The starting design, a 68-residue minibinder, has no clearly predicted resting place on its target, a helix-turn-helix transcriptional regulator from Alistipes (possibly a single domain of it). Every structure and binding effect here is a computed estimate, presumably reasonable but never measured.

Target sequence: MEQKKQRRDEELLQKIILRVKELRRLHDHQSQEELAEATGLGIAQLESGKNFPNLTTITIICKFYNITLDEFFAPLNYPPKDK

Starting binder: SSEALKAYLESQFPNIEEAEEVIAKISASGPSDEEAASIFNDYGQDVSPEEAKEYFEELEKLLKELRS

A model of the two together, with the target as the first chain:
């Protein structure tokens, strides 16, 4: 079998993207470009869903917003518990 | 509330055991930032020496919380 990239969790990816958008909104409606300049990250590429963000990327965002990783992920409500 | 974080970690490492092995190796050796970054990169994490200490501390904290 030709090796495909490991299946990625598209639901988790979308929730991560939405969390970053929410953090920007809560931080005075910060634009993607403003966050990218502040962190050195490709925020537009991240929010496009083209690549799954690695832990380093998420840690840099958390450091910028002065939150822990747990605070980043807790509001994602993932995996859903109601089913 | 670590369930989402656990799921994310499992998407980044093939399993939690591998993440724990990296933390144990770094803890035991007490490496420089450059050495720690090299170890993380050997396990597929994209970590610079400047980020290595904070990355280690956050991952170690995460793994301790998952065990509790």
């Amino acid at each position: 079998m030709e090796q495909k990239k490991q299946r990625r969790d598209e639901e988790l990816l979308q929730k991560i993207i939405l969390r970053v958008k929410e953090l920007r909104r809560l931080h005075d409606h910060q634009s993607q470009e403003e966050l990218a300049e502040a962190t050195g990250l490709g925020i537009a590429q991240l929010e496009s869903g083209k690549n799954f963000p690695n832990l380093t990327t998420i840690t840099i965002i958390c450091k910028f917003y002065n939150i822990t990783l747990d605070e980043f992920f807790a509001p994602l409500n993932y995996p859903p518990k109601d089913k | 509330s670590s369930e989402a974080l656990k799921a994310y970690l499992e998407s980044q490492f093939p399993n939690i055991e591998e993440a724990e092995e990296v933390i144990a190796k770094i803890s035991a050796s007490g490496p420089s930032d450059e050495e720690a970054a090299s170890i993380f990169n050997d396990y597929g994490q994209d970590v610079s020496p400047e980020e290595a200490k904070e990355y280690f501390e956050e991952l170690e904290k995460l793994l301790k919380e998952l065990r509790s």

Each step makes substitutions in the baseline, the best binder so far, and is judged against it.

What happens with P14N, in a loop, and L62M, in helix 4, neither of which has a defined contact to begin with? The pair is predicted to be helpful and becomes the baseline. The binder now has a definite position, with Met62 against the target's Leu55 and Leu69 and Asn14 grazing its Lys5. Flexible methionine may suit those leucines, but neither substitution can be credited separately.

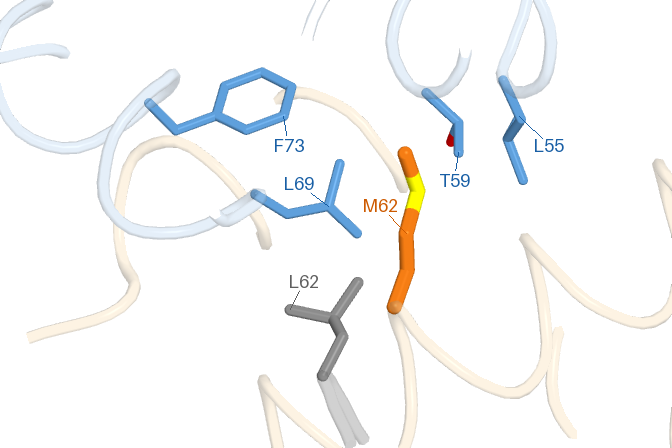
L62M beside the target's Leu55, Thr59, Leu69 and Phe73, with the old side chain gray, the new one orange and target residues blue. Each close-up shows one of several predicted models, with close polar atoms joined by dashes; the text follows the consensus of the predictions, so the two can differ.

Tyr8, in helix 1, nestles among the target's Ile16, Phe52, Leu55, Ile58 and Phe73 and hydrogen-bonds to the backbone of its Pro53, Asn54 and Leu55. How does Y8I fare? It is computed to be strongly unfavorable, and the binder's placement becomes uncertain. Isoleucine is hydrophobic too, but probably lacks both the reach to fill this pocket and a hydroxyl for the backbone lining it.

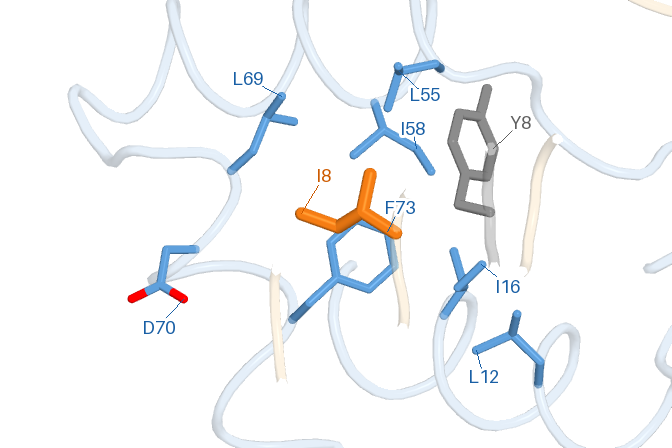
Y8I among target residues including Ile16, Leu55, Ile58 and Phe73.

What about L59N, at a helix 4 leucine that rests on the target's Leu55? This substitution is predicted to be very harmful. No reliable arrangement remains, plausibly because a polar amide makes a poor neighbor for leucine and may also loosen the binder's own core.

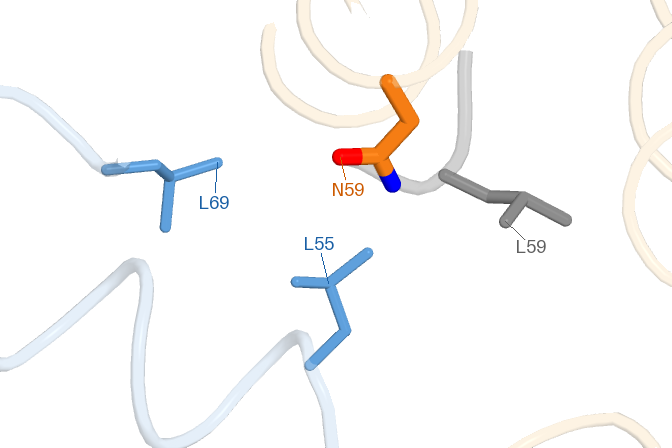
L59N near the target's Leu55 and Leu69.

In helix 4, Tyr55 lies against the target's Asn54 and Leu55, and Met62 against its Leu55 and Leu69. What do Y55D and M62F do together? The result is computed to be unfavorable. Asp55 touches the target's Leu55 and hydrogen-bonds to its Thr56, while Phe62 finds no lasting partner. The binder's Leu5, Gln45 and Glu51 gain contacts, and its Ser11 leaves the target's Phe52. The new polar bonds apparently fail to repay the lost hydrophobic contact.

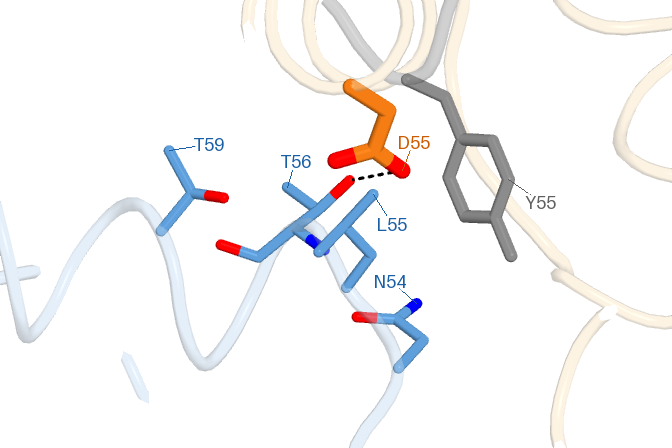
Y55D with the target's Asn54, Leu55, Thr56 and Thr59.

Suppose L59Q replaces the leucine on the target's Leu55, while E65N replaces a helix 4 glutamate that skims its Asp70. What follows? The step is predicted to be severely harmful, leaving the complex ill-defined. Another amide at position 59 is the likelier cause, although Asn65 may contribute.

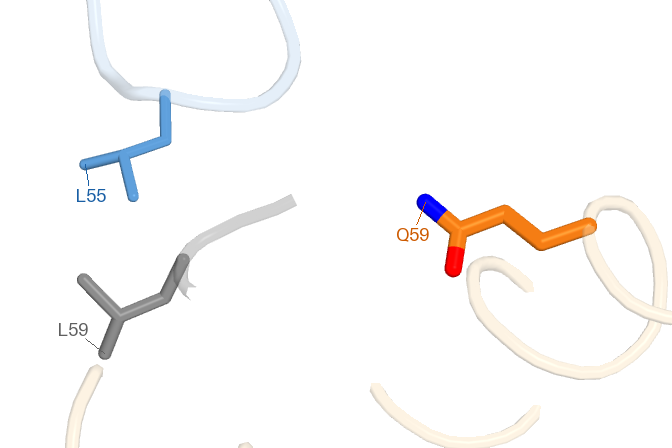
L59Q by the target's Leu55, with the variant overlaid on the earlier design's pose.

How do E3P and L59I compare with the baseline, where Glu3 of helix 1 brushes the target's Tyr78 and Pro79 and Leu59 meets its Leu55? They are computed to be unfavorable. Pro3 keeps the same faint contacts, but Ile59 hardly reaches the target's Leu55. Staying hydrophobic may be what preserves the pose, while isoleucine's different branching or proline's rigidity could account for the cost.

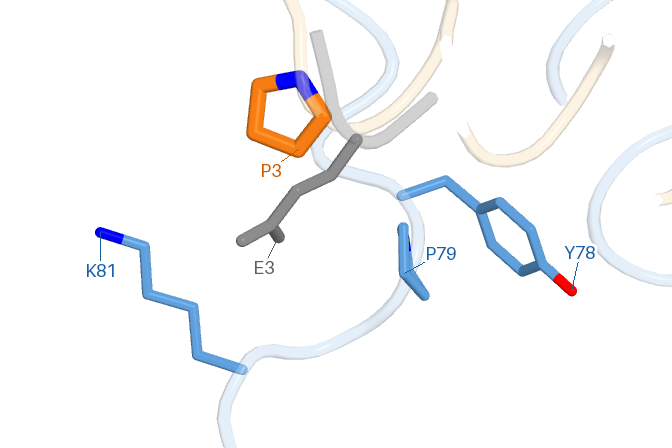
E3P near the target's Tyr78, Pro79 and Lys81.

Gln45 sits in a binder loop, just within reach of the target's Leu55. What is the effect of Q45Y? It is predicted to be harmful. The tyrosine makes no persistent contact with the target, and losing so faint a touch does not really explain the result.

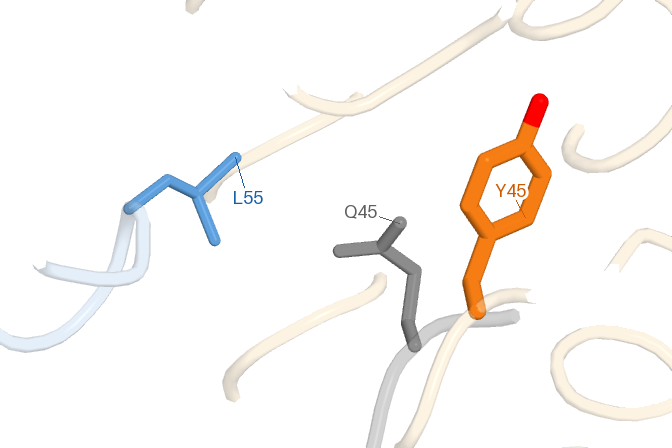
Q45Y and the target's Leu55.

What does M62A do, shortening the side chain that lies on the target's Leu55 and Leu69? This one is predicted to be harmless, with no real gain either, so Met62 stays. Ala62 only grazes the target's Leu69, suggesting that methionine's contacts add little here.

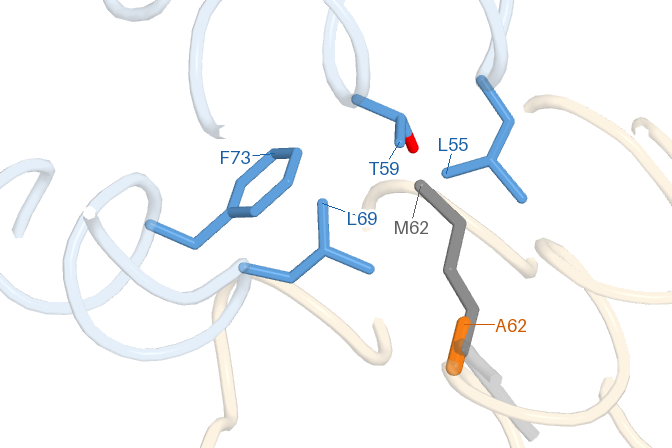
M62A beside the target's Leu55, Thr59, Leu69 and Phe73.

Ala4, in helix 1, touches the target's Phe73 and shares a backbone hydrogen bond with its Tyr78, while Tyr8 fills the pocket nearby. What comes of A4E with Y8F? The combination is computed to be highly unfavorable, and the binder no longer settles in one place. Phenylalanine lacks the hydroxyl for bonding to the target's backbone, and glutamate brings bulk and charge to a close hydrophobic contact. Either could be responsible.

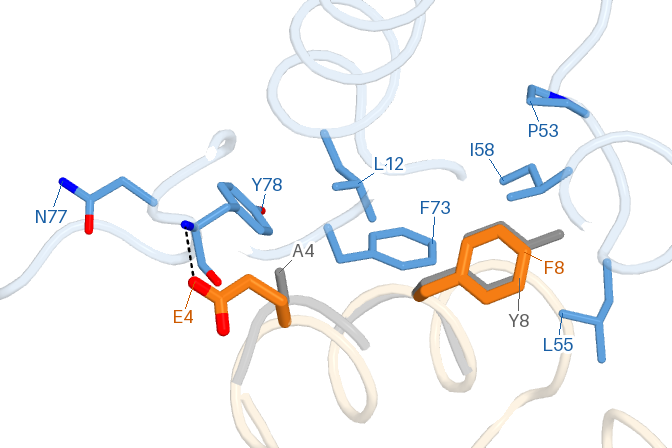
Y8F and A4E among target residues including Pro53, Leu55, Phe73 and Tyr78.

How does S11N fare, at a helix 1 serine touching the target's Phe52? It is predicted to be very helpful and joins the baseline. Asn11 keeps that contact and adds a hydrogen bond to the backbone of the target's Asp9. A neutral amide, longer than serine, may suit this spot between an aromatic ring and an acid, though the bond does not persist in later baselines.

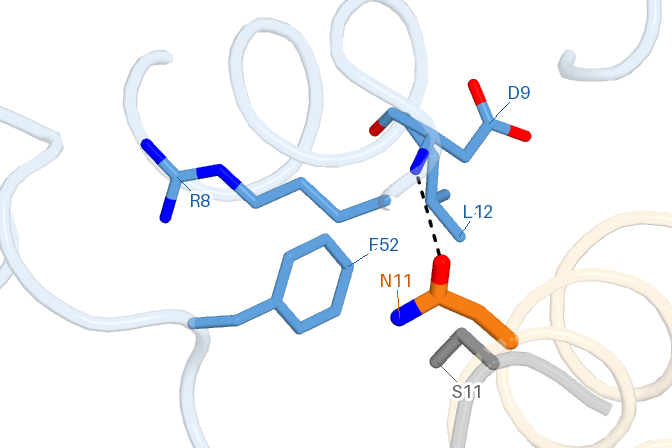
S11N with the target's Arg8, Asp9, Leu12 and Phe52.

Glu3 lightly touches the target's Tyr78 and Pro79, and Ala7, a helical turn along, sits on that same Tyr78. What about E3D with A7E? The prediction is that they are very harmful. Asp3 remains peripheral, while Glu7 contacts both target residues but comes close to the target's Asp9. Repulsion between these acids is a likely contributor.

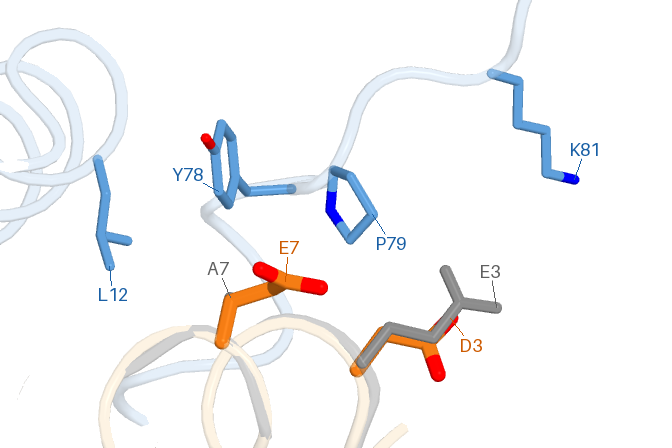
A7E and E3D near the target's Leu12, Tyr78, Pro79 and Lys81.

On helix 4, Glu58 touches the target's Thr59 and Lys61 touches its Leu69. What happens with E58D and K61E? Together they are computed to be favorable, and both are carried forward. Asp58 hydrogen-bonds to the target's Thr56 and Thr59, while Glu61 stays against its Leu69, now joined by the binder's Glu65. Threonine hydroxyls are good partners for a carboxylate, but this step cannot apportion the gain.

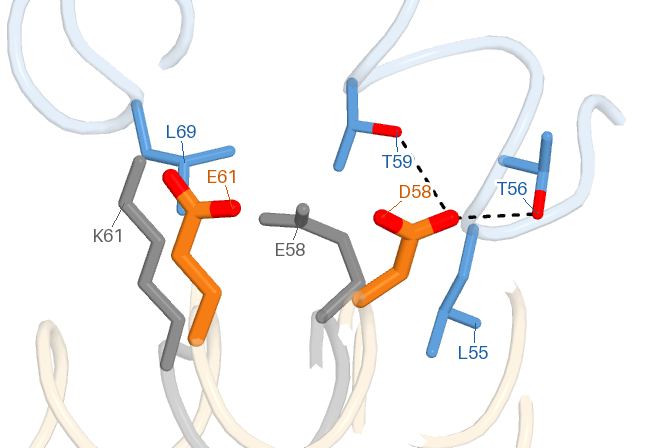
E58D and K61E with the target's Leu55, Thr56, Thr59 and Leu69.

With Asp58 bonded to those two target threonines, what does the reversal D58E do? It is predicted to be helpful and is kept. Glu58 lies along the target's Leu55, Thr56 and Thr59 and hydrogen-bonds to both the side chain and backbone of Thr56, so its extra length seems useful. The net gain over these two steps therefore belongs to K61E. Contacts do not explain that gain, since Glu61 now leaves the target's Leu69.

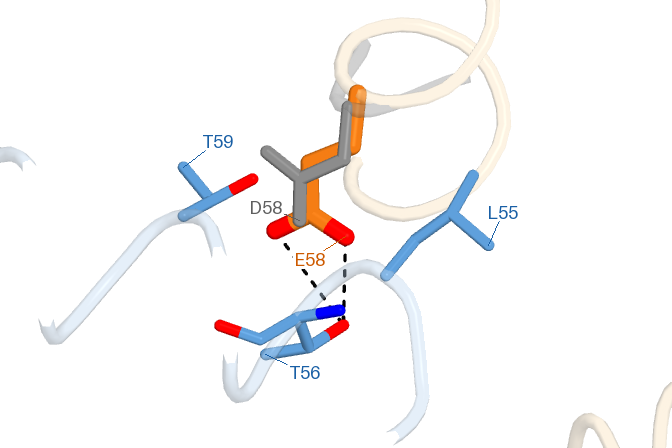
D58E against the target's Leu55, Thr56 and Thr59.

Ser1, at the binder's tip, skims the target's Asp70, and Glu65 lies on its Leu69, near the like charge of Asp70. How do S1D and E65A turn out? They are computed to be unfavorable. Asp1 brushes the target's Asp70 and Ala74, and Ala65 scarcely meets its Leu69. Any relief from repulsion may be offset by lost packing, or by the new acid at the tip.

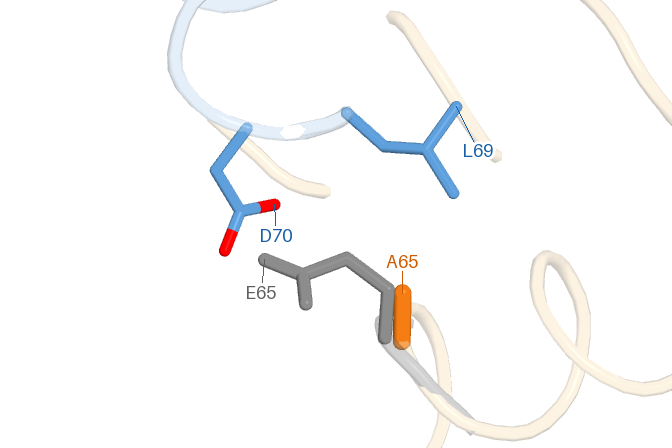
E65A near the target's Leu69 and Asp70.

What if E3I changes the residue skirting the target's Tyr78 and Pro79, and Y8E changes the tyrosine in the pocket? The pair is predicted to be severely harmful, and no dependable binding position survives. Burying a charge among hydrophobic side chains is the probable cause, though Ile3 is not tested alone.

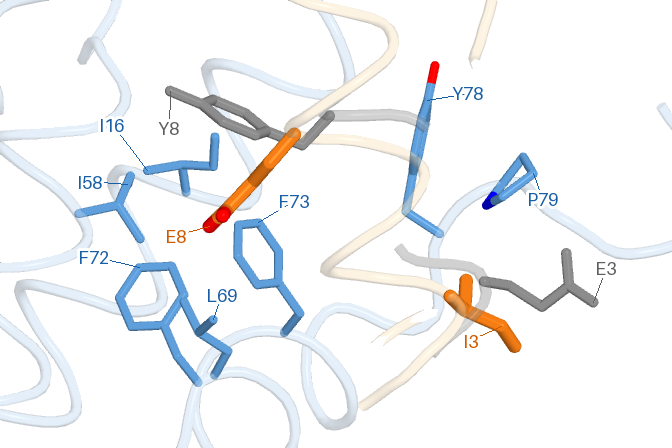
Y8E and E3I, overlaid on the earlier design's pose, with target residues including Ile16, Ile58, Phe73 and Tyr78.

Asn11 touches the target's Phe52, while Tyr55 lies on its Asn54 and Leu55 and hydrogen-bonds to the latter's backbone. What do N11E and Y55H bring? Their effect is computed to be unfavorable. Glu11 contacts the target's Arg8 and Phe52 and bonds to the backbone of its Asp9, but approaches that residue's negative charge. His55 only brushes the target's Leu55 and Thr56, and the binder's Gln12 leaves Phe52. Repulsion and the smaller ring may both play a part.

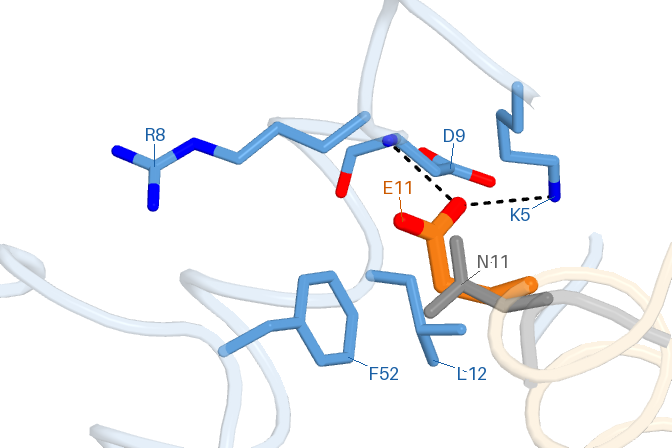
N11E with the target's Lys5, Arg8, Asp9, Leu12 and Phe52.

How does the binder respond to L5Y, at a helix 1 leucine against the target's Phe73, together with Y8M in the pocket? The step is predicted to be very harmful, with no trustworthy pose left. Methionine offers neither ring nor hydroxyl, which fits the other results at position 8, although Tyr5 could share the blame.

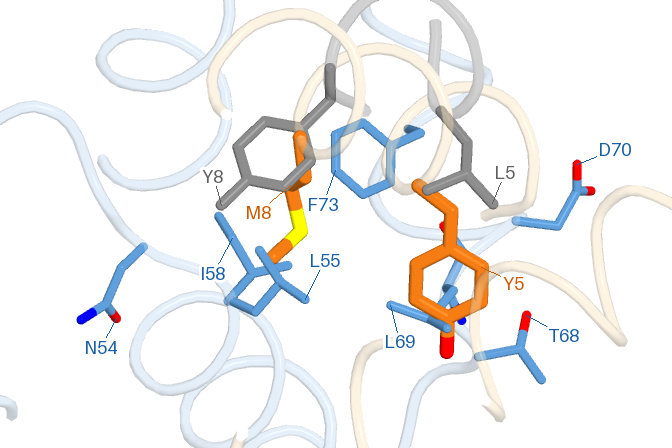
L5Y and Y8M, overlaid on the earlier design's pose, with target residues including Leu55, Ile58, Leu69 and Phe73.

And what if L5Y, again replacing the leucine on the target's Phe73, comes with E58R, replacing the glutamate bonded to its Thr56? This pairing is computed to be strongly unfavorable. Tyr5 touches the target's Leu69, Asp70 and Phe73 and bonds to the Asp70 backbone. Arg58 meets the target's Leu55, Thr59 and Leu69 but abandons Thr56. Among the gains elsewhere is a salt bridge from the binder's Glu54 to the target's Lys63. However, the binder's Gln12 and Phe13 leave the target's Leu55, and its Tyr55 leaves the target's Asn54. The binder seems to shift, trading central contacts for less useful ones.

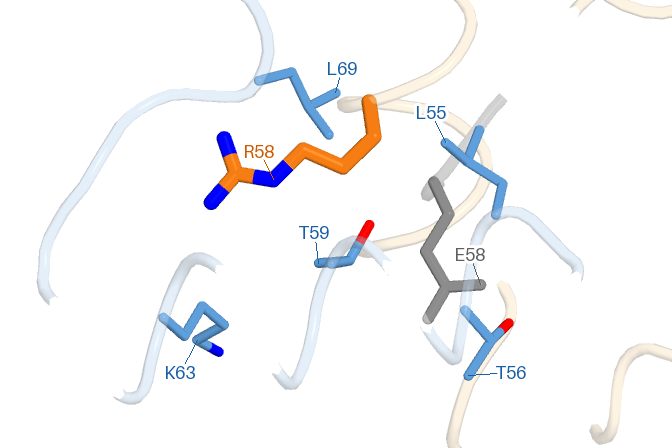
E58R among the target's Leu55, Thr56, Thr59, Lys63 and Leu69.

The best design overall carries S11N, P14N, K61E and L62M. It has a confidently modelled interface and is predicted to be far better than the start.

Final binder: SSEALKAYLENQFNNIEEAEEVIAKISASGPSDEEAASIFNDYGQDVSPEEAKEYFEELEEMLKELRS

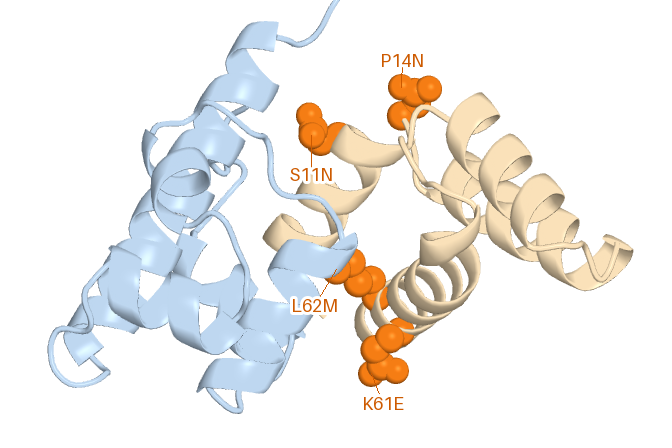
The whole final complex, with the target pale blue, the binder pale orange and side chains that differ from the start as orange spheres.

For this target, the predictions favor a binder that grips with helices 1 and 4. Above all they favor Tyr8, whose ring fills the hydrophobic pocket while its hydroxyl can bond to the target's backbone. Around it, the binder's small Ala4 and Ala7 and its Leu5 fit against the target's Phe73 and Tyr78, and neutral Asn11 suits the target's Phe52. The binder's Gln12, Phe13, Tyr55 and Leu59 surround the target's Leu55, and Glu58 supplies a carboxylate long enough to lie along that leucine while bonding to the target's Thr56. Glutamate is preferred to lysine at binder position 61, while position 62 accepts methionine or alanine.

The predictions argue against replacing Tyr8, placing polar amides at binder position 59 or putting tyrosine at position 45. Less certainly, since these come paired with other substitutions, they disfavor acids near the target's Asp9, tyrosine at binder position 5, smaller polar residues at 55 and arginine at 58.